Client: The target is a MaoC-like domain-containing protein from Hyphomicrobiales: MSGAQTDLPVWVFDDFSPGQPLGNFAITLDDAHLDNWTAIYGERKSNESVPAGMLVAAMMEAYLNAAQPRPPGNIHASQKLVFGRSVKAGDKLEAQVSCLSKERRKERGWVTFGVVLSVEGQDVLNGEIRTIWAR

The starting nanobody, numbered sequentially, is: QVQLVESGGGLVQAGGSLRLSCAASGYTLQTNVAGWFRQAPGKEREGVAAMGLNFQRSLYADSVKGRFTISRDKGKNTVYLQMDSLKPEDTATYYCAALVFESYYKEEPQWGQGTQVTVSS

Co-folded model of the target and the binder:
């Protein structure tokens, strides 16, 4: 199915430059977010850090809002996650998304994105997302 | 429900400038792409500029790169298209659109009413 959206300029492989910043995104994980998570996945002891799953969801939100608009058909091939300091409810996360590298291999355009979540300049999660870019 | 109000079109001499505005009300939390399209008589509508609303990163059609700039005033919920060094080929009805993440290639854009830009030689 096609629509008028396919006529917009989209990010293509050639638009990316290794090292290029792709945007910053501020996220606050407040008690309401934690309560919603707990209601779905079970009770947590008080004063525990924000669950790793919520941090990964925040990383994915930042990544998916960067490099927009995107072409259809991109492939999320793999990811690598390195966790750092813990996060408490109310901490303000900053997400920085960048293009780490790109490489054309076997006629496919591989683009690797970096997402750094931090609180007060201290790393919370370093994510690398390796993709095959459709165009 | 998003309602779009376009303005800023008009008649201008080649080499001149215009600034189009797209005021939106009722943006959802999911709206994350803004775009500008144009359609000249007898031609298909084409996308000319797009930006991600959360990161304000902009992309342009080759025909307008370096001449057009899309931007946003977050406080006024307004997206702009600054058009410089206008050419007669830019004559068209210009439309803005607000799009939802991951549906912008599957669904019709949320169109504005359109505004006419006419560039005289």
């Amino acid at each position: 199915m096609s629509g008028a959206q396919t006529d917009l300029p989209v990010w293509v492989f050639d638009d990316f430059s290794p090292g290029q910043p792709l945007g910053n995104f501020a996220i606050t994980l407040d008690d309401a977010h934690l309560d919603n998570w707990t209601a779905i996945y079970g009770e947590r002891k008080s004063n525990e850090s924000v669950p790793a799953g919520m941090l990964v969801a925040a990383m994915m939100e930042a990544y998916l809002n960067a490099a927009q608009p995107r072409p259809p058909g991109n492939i999320h091939a793999s990811q690598k996650l390195v966790f750092g300091r813990s996060v408490k409810a109310g901490d303000k996360l900053e997400a920085q998304v960048s293009c780490l590298s790109k490489e054309r291999r076997k006629e496919r355009g591989w683009v690797t994105f970096g997402v750094v979540l931090s609180v007060e300049g201290q790393d919370v999660l370093n994510g690398e997302i390796r993709t095959i870019w459709a165009r | 429900q998003v309602q779009l109000v376009e303005s800023g079109g008009g008649l201008v001499q080649a080499g001149g400038s215009l600034r189009l505005s797209c005021a939106a009300s009722g943006y959802t939390l999911q709206t994350n792409v803004a775009g500008w399209f144009r359609q000249a008589p007898g031609k298909e509508r084409e996308g000319v500029a797009a930006m991600g609303l959360n990161f304000q990163r902009s992309l342009y059609a080759d025909s307008v790169k370096g001449r057009f700039t899309i931007s946003r005033d977050k406080g006024k919920n307004t997206v702009y298209l600054q058009m410089d060094s206008l050419k007669p080929e830019d004559t068209a009805t210009y439309y803005c659109a607000a799009l939802v993440f991951e549906s912008y290639y599957k669904e019709e854009p949320q169109w504005g009413q359109g505004t006419q830009v006419t560039v005289s030689s």

Consultant: All structures and binding effects here are computed, so experiments might show something different.

Client: Tell me whether Ala50His with Glu107Asp affects binding.

Consultant: It seems to: predicted binding weakens sharply. In the binder, CDR2's Ala50 sits against target Leu8 and Pro69, and CDR3's Glu107 hydrogen-bonds through its backbone to target Gln5. The mutant has no reliable placement; histidine may be too bulky there.

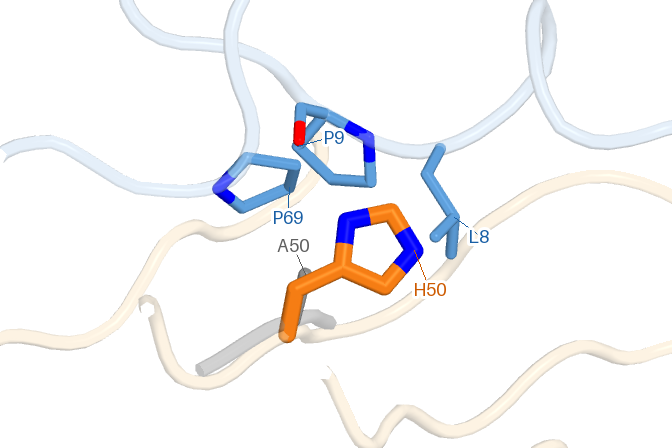
Ala50His overlaid on the earlier pose near target Leu8 and Pro69, with the old side chain gray, the new orange and target residues blue. These views use one predicted model apiece and draw its polar contacts as dashes; the description keeps to bonds found in a majority of the models.

Client: Would swapping to Arg57Tyr with Tyr105His improve our hit?

Consultant: No, a large predicted setback. Originally, CDR2's Arg57 touches target Trp11 and CDR3's Tyr105 touches target Pro72. The mutant's position is too uncertain to say why it suffers.

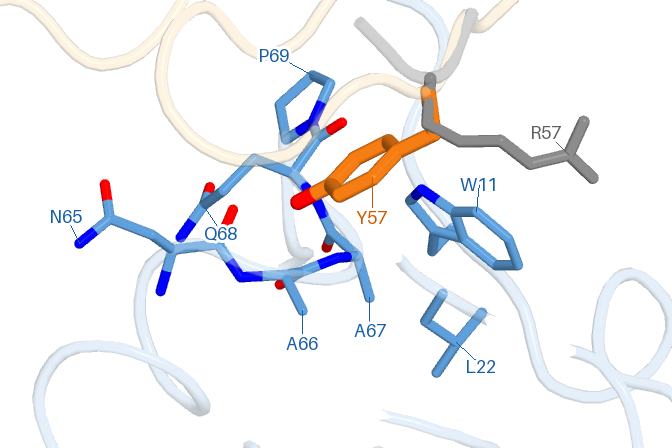
Arg57Tyr overlaid on the earlier pose near target Trp11 and Leu22.

Client: Could you check whether Val33Tyr with Glu107His makes a stronger partner?

Consultant: No, a much weaker one is predicted. CDR1's Val33 rests against target Gln68 and Pro69, where tyrosine may not fit. No dependable pose emerges, so the fate of Glu107's backbone bond is unclear.

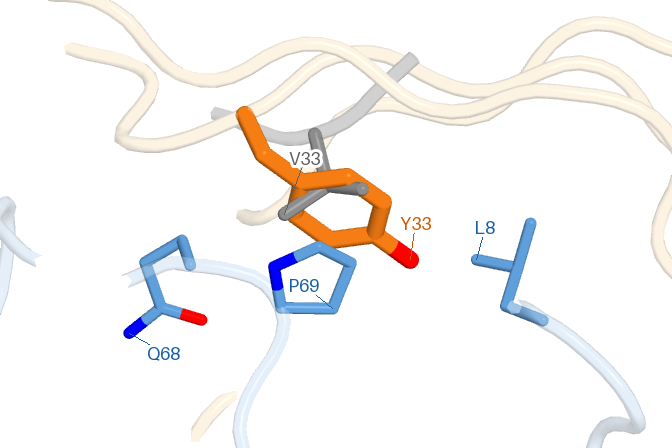
Val33Tyr beside target Gln68 and Pro69.

Client: Do Gly52Phe and Tyr104Phe affect binding?

Consultant: They seem to: modelled binding falls steeply, with no settled pose. CDR2's Gly52 only grazes target Gln68, while CDR3's Tyr104 contacts target Pro69 and hydrogen-bonds to Arg70's backbone. Added bulk or the missing hydroxyl could be responsible.

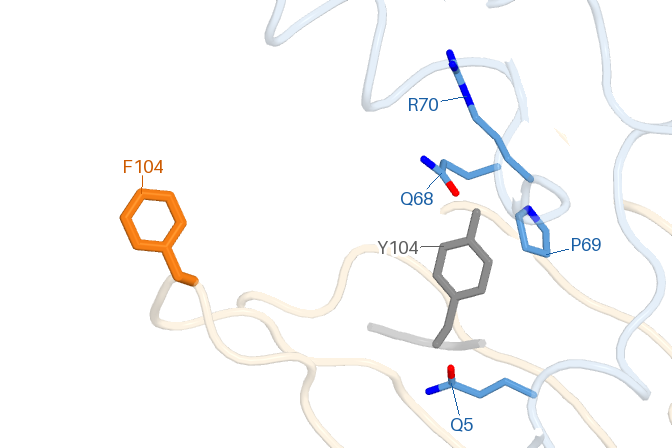
Tyr104Phe overlaid on the earlier pose near target Pro69 and Arg70.

Client: Would Phe55Ile with Glu108Asp be an improvement?

Consultant: No, the prediction is a lateral change, so we keep the start. In CDR2, position 55 trades target Gly23, Phe25, Asn65 and Ala66 for Leu22. CDR3's residue 108 goes from brushing target Ala4 and Gln5 to hydrogen-bonding with Ala4's backbone. Binder Tyr104 and Tyr105 lose their contacts, perhaps offsetting any gain.

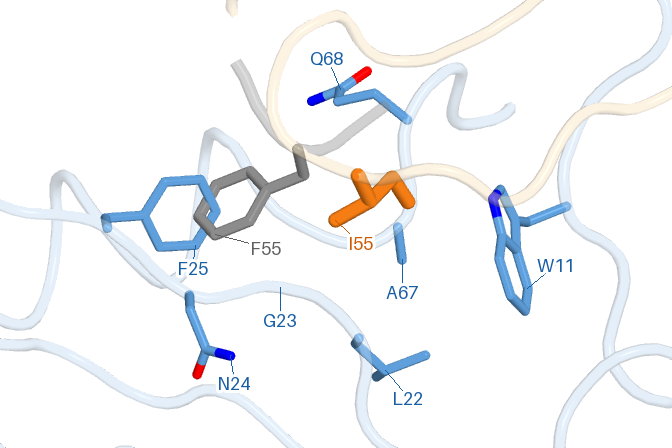
Phe55Ile near target Leu22, Gly23 and Phe25.

Client: Does Ser103Asn with Tyr104Phe give a stronger partner?

Consultant: No, a weaker one, as modelled. CDR3's Ser103 has no lasting target contact, and the mutant cannot be placed reliably. Both Tyr104Phe mutants suffer, hinting that the hydroxyl helps this pose, though neither isolates it.

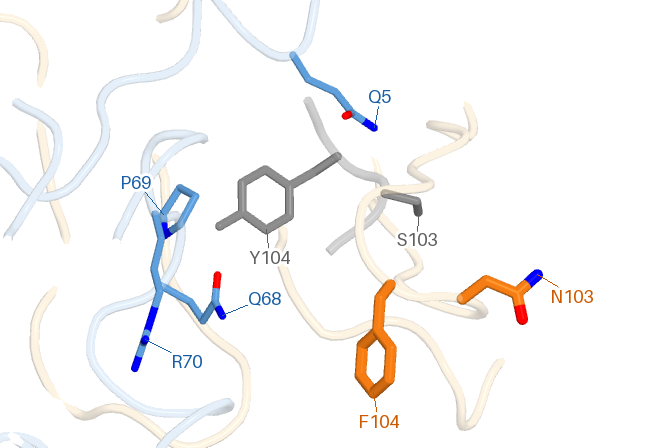
Tyr104Phe and Ser103Asn overlaid on the earlier pose near target Pro69 and Arg70.

Client: Tell me whether Arg57His with Phe101Tyr affects binding.

Consultant: It seems to: predicted binding improves, making this the best design so far. Binder His57 keeps target Trp11, adds Leu22 and hydrogen-bonds to Pro21's backbone. CDR3's residue 101 moves from target Leu64 and Gln68 to Gln68 and Arg70. A compact polar ring may suit Trp11's surroundings, but either mutation could be helping.

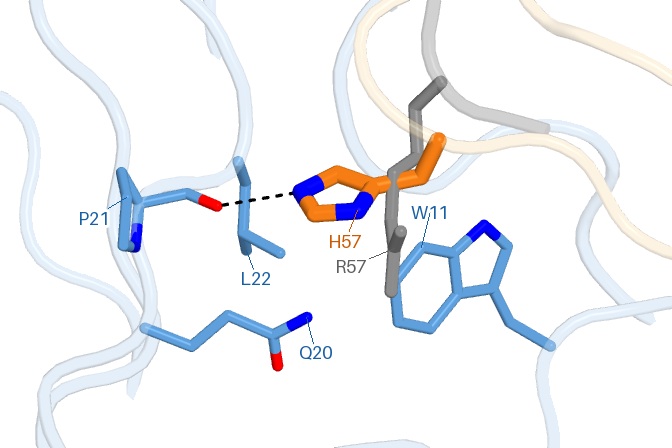
Arg57His beside target Trp11, Pro21 and Leu22.

Client: Would swapping the best design so far for its Glu107Trp, Pro109Tyr mutant improve our hit?

Consultant: Yes, a predicted improvement, and both carry forward. These CDR3 positions previously reached only target Gln5. Now the binder repositions: Trp107 lies against target Gly3, Leu64, Asn65 and Gln68, while Tyr109 covers Thr6, Asp7 and Leu8, hydrogen-bonding to Asp7's backbone and side chain. Framework Arg45 gains a salt bridge to that aspartate, though His57 loses its backbone bond. The broad rings plausibly help pin the target's N-terminal loop.

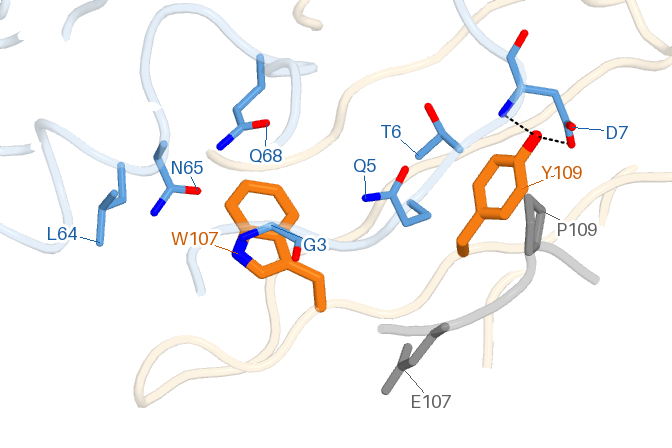
Glu107Trp and Pro109Tyr near target Asp7, Leu64 and Asn65, with the old binder overlaid on the new pose.

Client: Could you check whether His57Ser with Tyr109Arg makes a stronger partner?

Consultant: No, a far weaker one is expected. The pose changes, and Ser57 leaves target Trp11 for Pro9 and a hydrogen bond to Val10's backbone. Arg109 merely skims the target's N-terminal tip, and binder Arg45 loses its salt bridge. Releasing target Asp7 probably contributes.

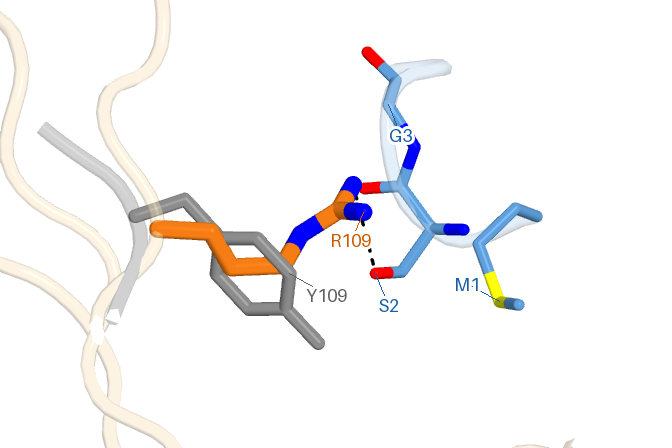
Tyr109Arg near target Met1, Ser2 and Gly3, with the old binder overlaid on the new pose.

Client: Do Val33Ala and Tyr109Ile affect binding?

Consultant: They seem to: computed binding weakens. Ala33 still meets target Gln68 and Pro69, but Ile109 reaches Ala4 and Leu8 without tyrosine's hold on Thr6 and Asp7. Binder Tyr101 also loses a hydrogen bond it has been making to target Glu61. Hydrophobicity alone may be insufficient at 109.

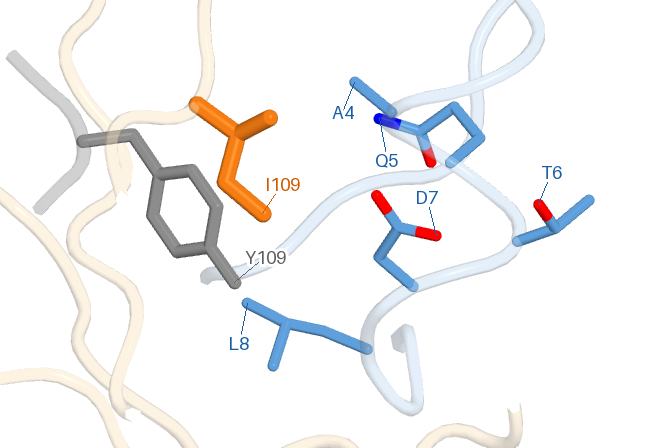
Tyr109Ile near target Ala4, Asp7 and Leu8.

Client: Would Tyr105Lys with Tyr109Asn improve our hit?

Consultant: No, a major predicted setback. Binder Tyr105 now rests on the target helix at Met60, Glu61 and Leu64. Neither Lys105 nor Asn109 keeps a steady contact, the binder moves, and Arg45's salt bridge disappears. Polar replacements apparently cannot supply the rings' packing.

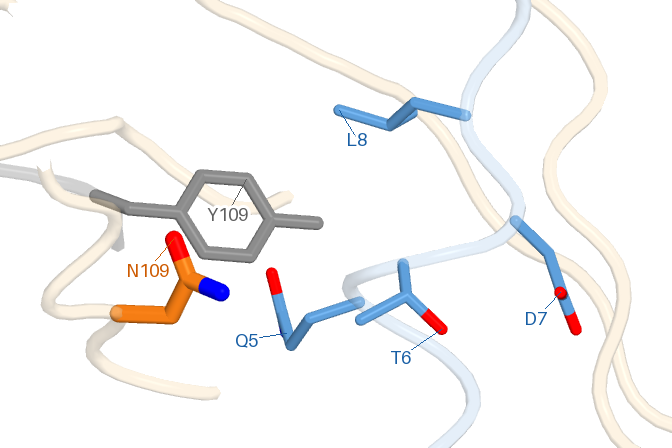
Tyr109Asn near target Thr6, Asp7 and Leu8.

Client: Does Asn54Arg with Leu59Gln give a stronger partner?

Consultant: No, the prediction is much weaker. In CDR2, residue 54 goes from grazing target Asn24 to contacting Phe25 and Asn65 and salt-bridging Glu61. Gln59 keeps leucine's contacts with target Pro9, Val10 and Trp11, adding hydrogen bonds to Val10's backbone and Asp15. However, the pose slides and framework Arg45 and Gly47 release target Asp7, which may outweigh the new bonds.

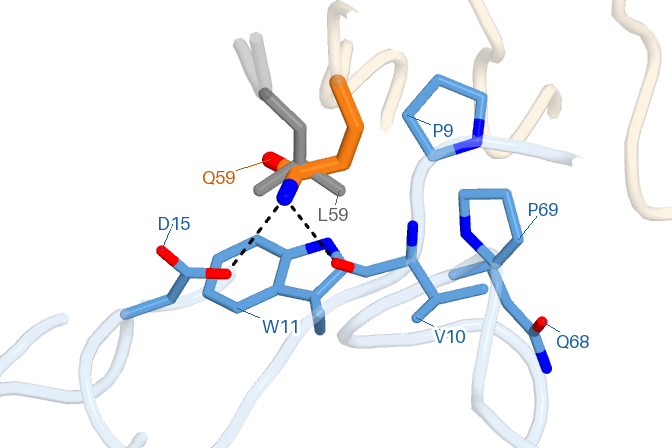
Leu59Gln near target Val10, Trp11 and Asp15.

Client: Tell me whether His57Tyr with Tyr109Phe affects binding.

Consultant: It doesn't appear to in the predictions, so neither is kept. Tyr57 retains target Trp11 and hydrogen-bonds to Gln68's backbone. Phe109 loses the hydrogen bonds to target Asp7 yet still covers Thr6 through Leu8. The ring may matter more than its hydroxyl, unless Tyr57 is compensating.

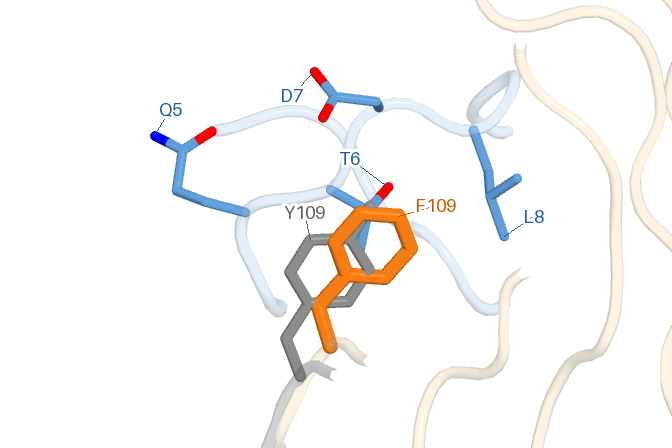
Tyr109Phe beside target Thr6, Asp7 and Leu8.

Client: Would swapping to Phe55Ile with Tyr105Phe improve our hit?

Consultant: Yes, a predicted improvement, and it becomes the best design so far. Residue 55 moves from target Leu22 and Phe25 to Pro21, Leu22 and Gly23. Binder Thr31 gains contact with Phe25, and Asn54 hydrogen-bonds to target Asn24's backbone, perhaps because isoleucine leaves room. Phe105 keeps target Met60, Glu61 and Leu64, so that largely nonpolar patch seems to need no hydroxyl. Neither mutation can be credited alone.

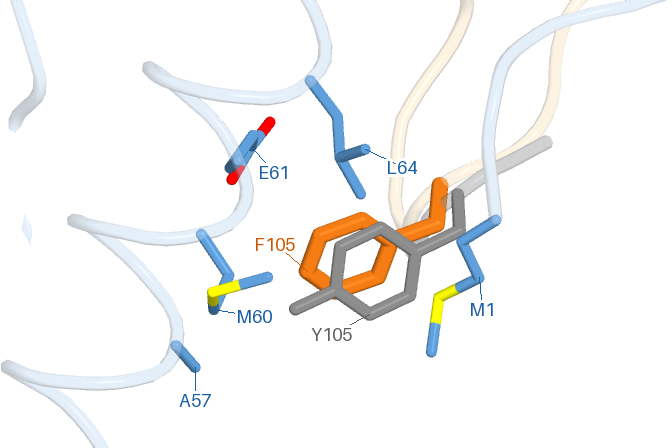
Tyr105Phe against target Met60, Glu61 and Leu64.

Client: Could you check whether Asn54Gln with His57Tyr makes a stronger partner?

Consultant: No, a far weaker one is predicted, with no trustworthy pose. Binder Asn54 fits against target Asn24 and Phe25, and a longer amide might spoil its hydrogen bond. His57's contact with target Trp11 could also be disturbed.

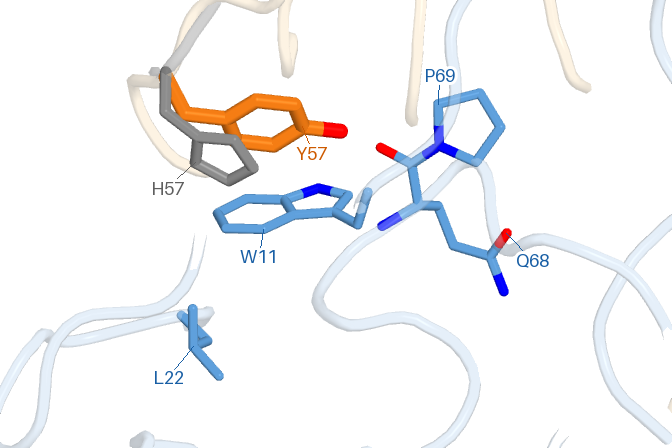
His57Tyr overlaid on the earlier pose near target Trp11 and Leu22.

Client: Do Thr31Asn and His57Tyr affect binding?

Consultant: They seem to: modelled binding drops heavily, and the placement is uncertain. CDR1's Thr31 contacts target Phe25 and hydrogen-bonds to Asn65, a dual role asparagine may fill poorly. Tyr57, replacing the histidine beside target Trp11, was tolerated earlier, so its share is unclear.

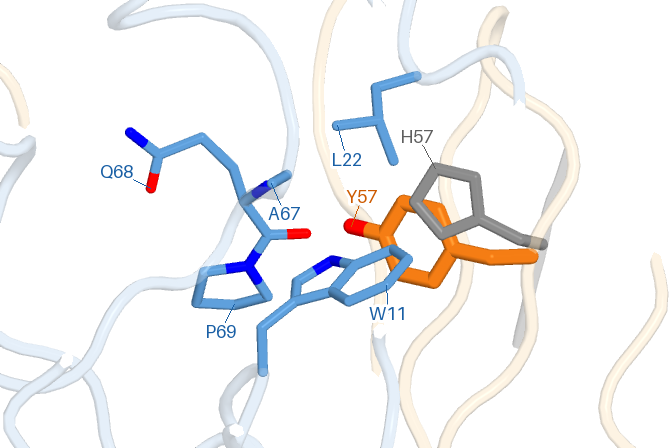
His57Tyr overlaid on the earlier pose near target Trp11 and Gln68.

Client: Would Val33Ile with Tyr104Asp be an improvement?

Consultant: No, a large predicted setback. Ile33 keeps target Gln68 and Pro69, while residue 104 goes from brushing target His33 and Asn36 to no stable contact. The binder shifts, with Thr31 leaving target Phe25, and framework Phe37 and Arg45 losing their packing against Asp7. The local contacts don't explain that movement.

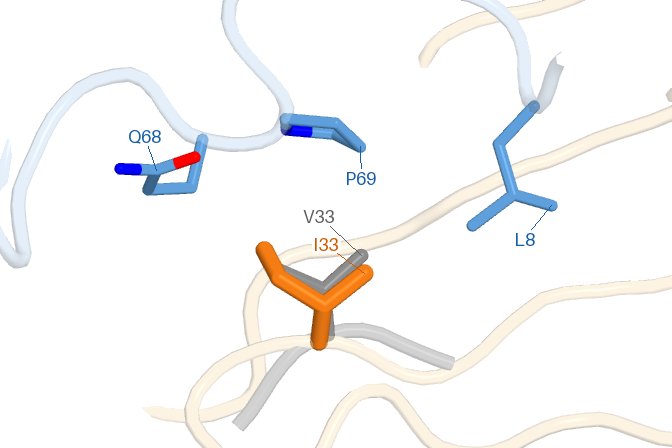
Val33Ile beside target Gln68 and Pro69.

Client: Which design comes out best?

Consultant: The one combining Phe55Ile, Arg57His, Phe101Tyr, Tyr105Phe, Glu107Trp and Pro109Tyr, predicted to bind far better than the start, with a confidently modelled interface: QVQLVESGGGLVQAGGSLRLSCAASGYTLQTNVAGWFRQAPGKEREGVAAMGLNIQHSLYADSVKGRFTISRDKGKNTVYLQMDSLKPEDTATYYCAALVYESYFKWEYQWGQGTQVTVSS

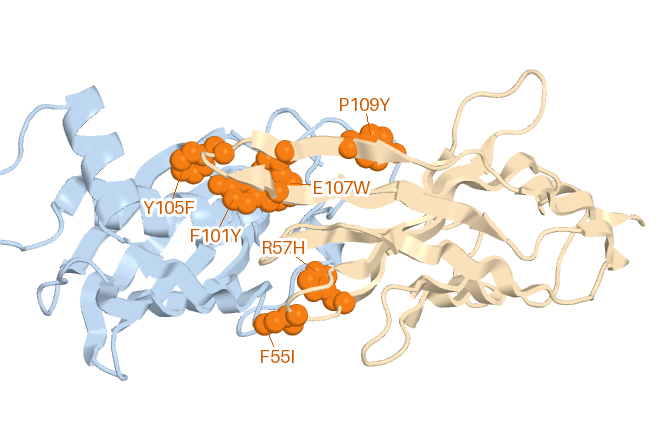
The final complex, target pale blue and binder pale orange, with changed side chains as orange spheres.

Client: What does this target want from a binder?

Consultant: The predictions favor a firm hold on its N-terminal loop: an aromatic ring at binder position 109 along target Thr6 to Leu8, with framework Phe37, Arg45 and Gly47 securing Asp7. They also favor CDR3 aromatics against the target helix spanning Met60 to Asn65: Tyr101 hydrogen-bonding to Glu61, with Phe105 and Trp107 covering Leu64.

Elsewhere, they prefer binder Thr31 and Asn54 as short polar residues near target Phe25, Val33 against Pro69, hydrophobic Ile55 by Leu22, and His57 and Leu59 at Trp11.

They disfavor polar or charged replacements for the rings at 105 and 109, added bulk at 33, 50 or 52, and new bonds that come with losing target Asp7. Since the mutations come in pairs, each single-position preference remains an inference.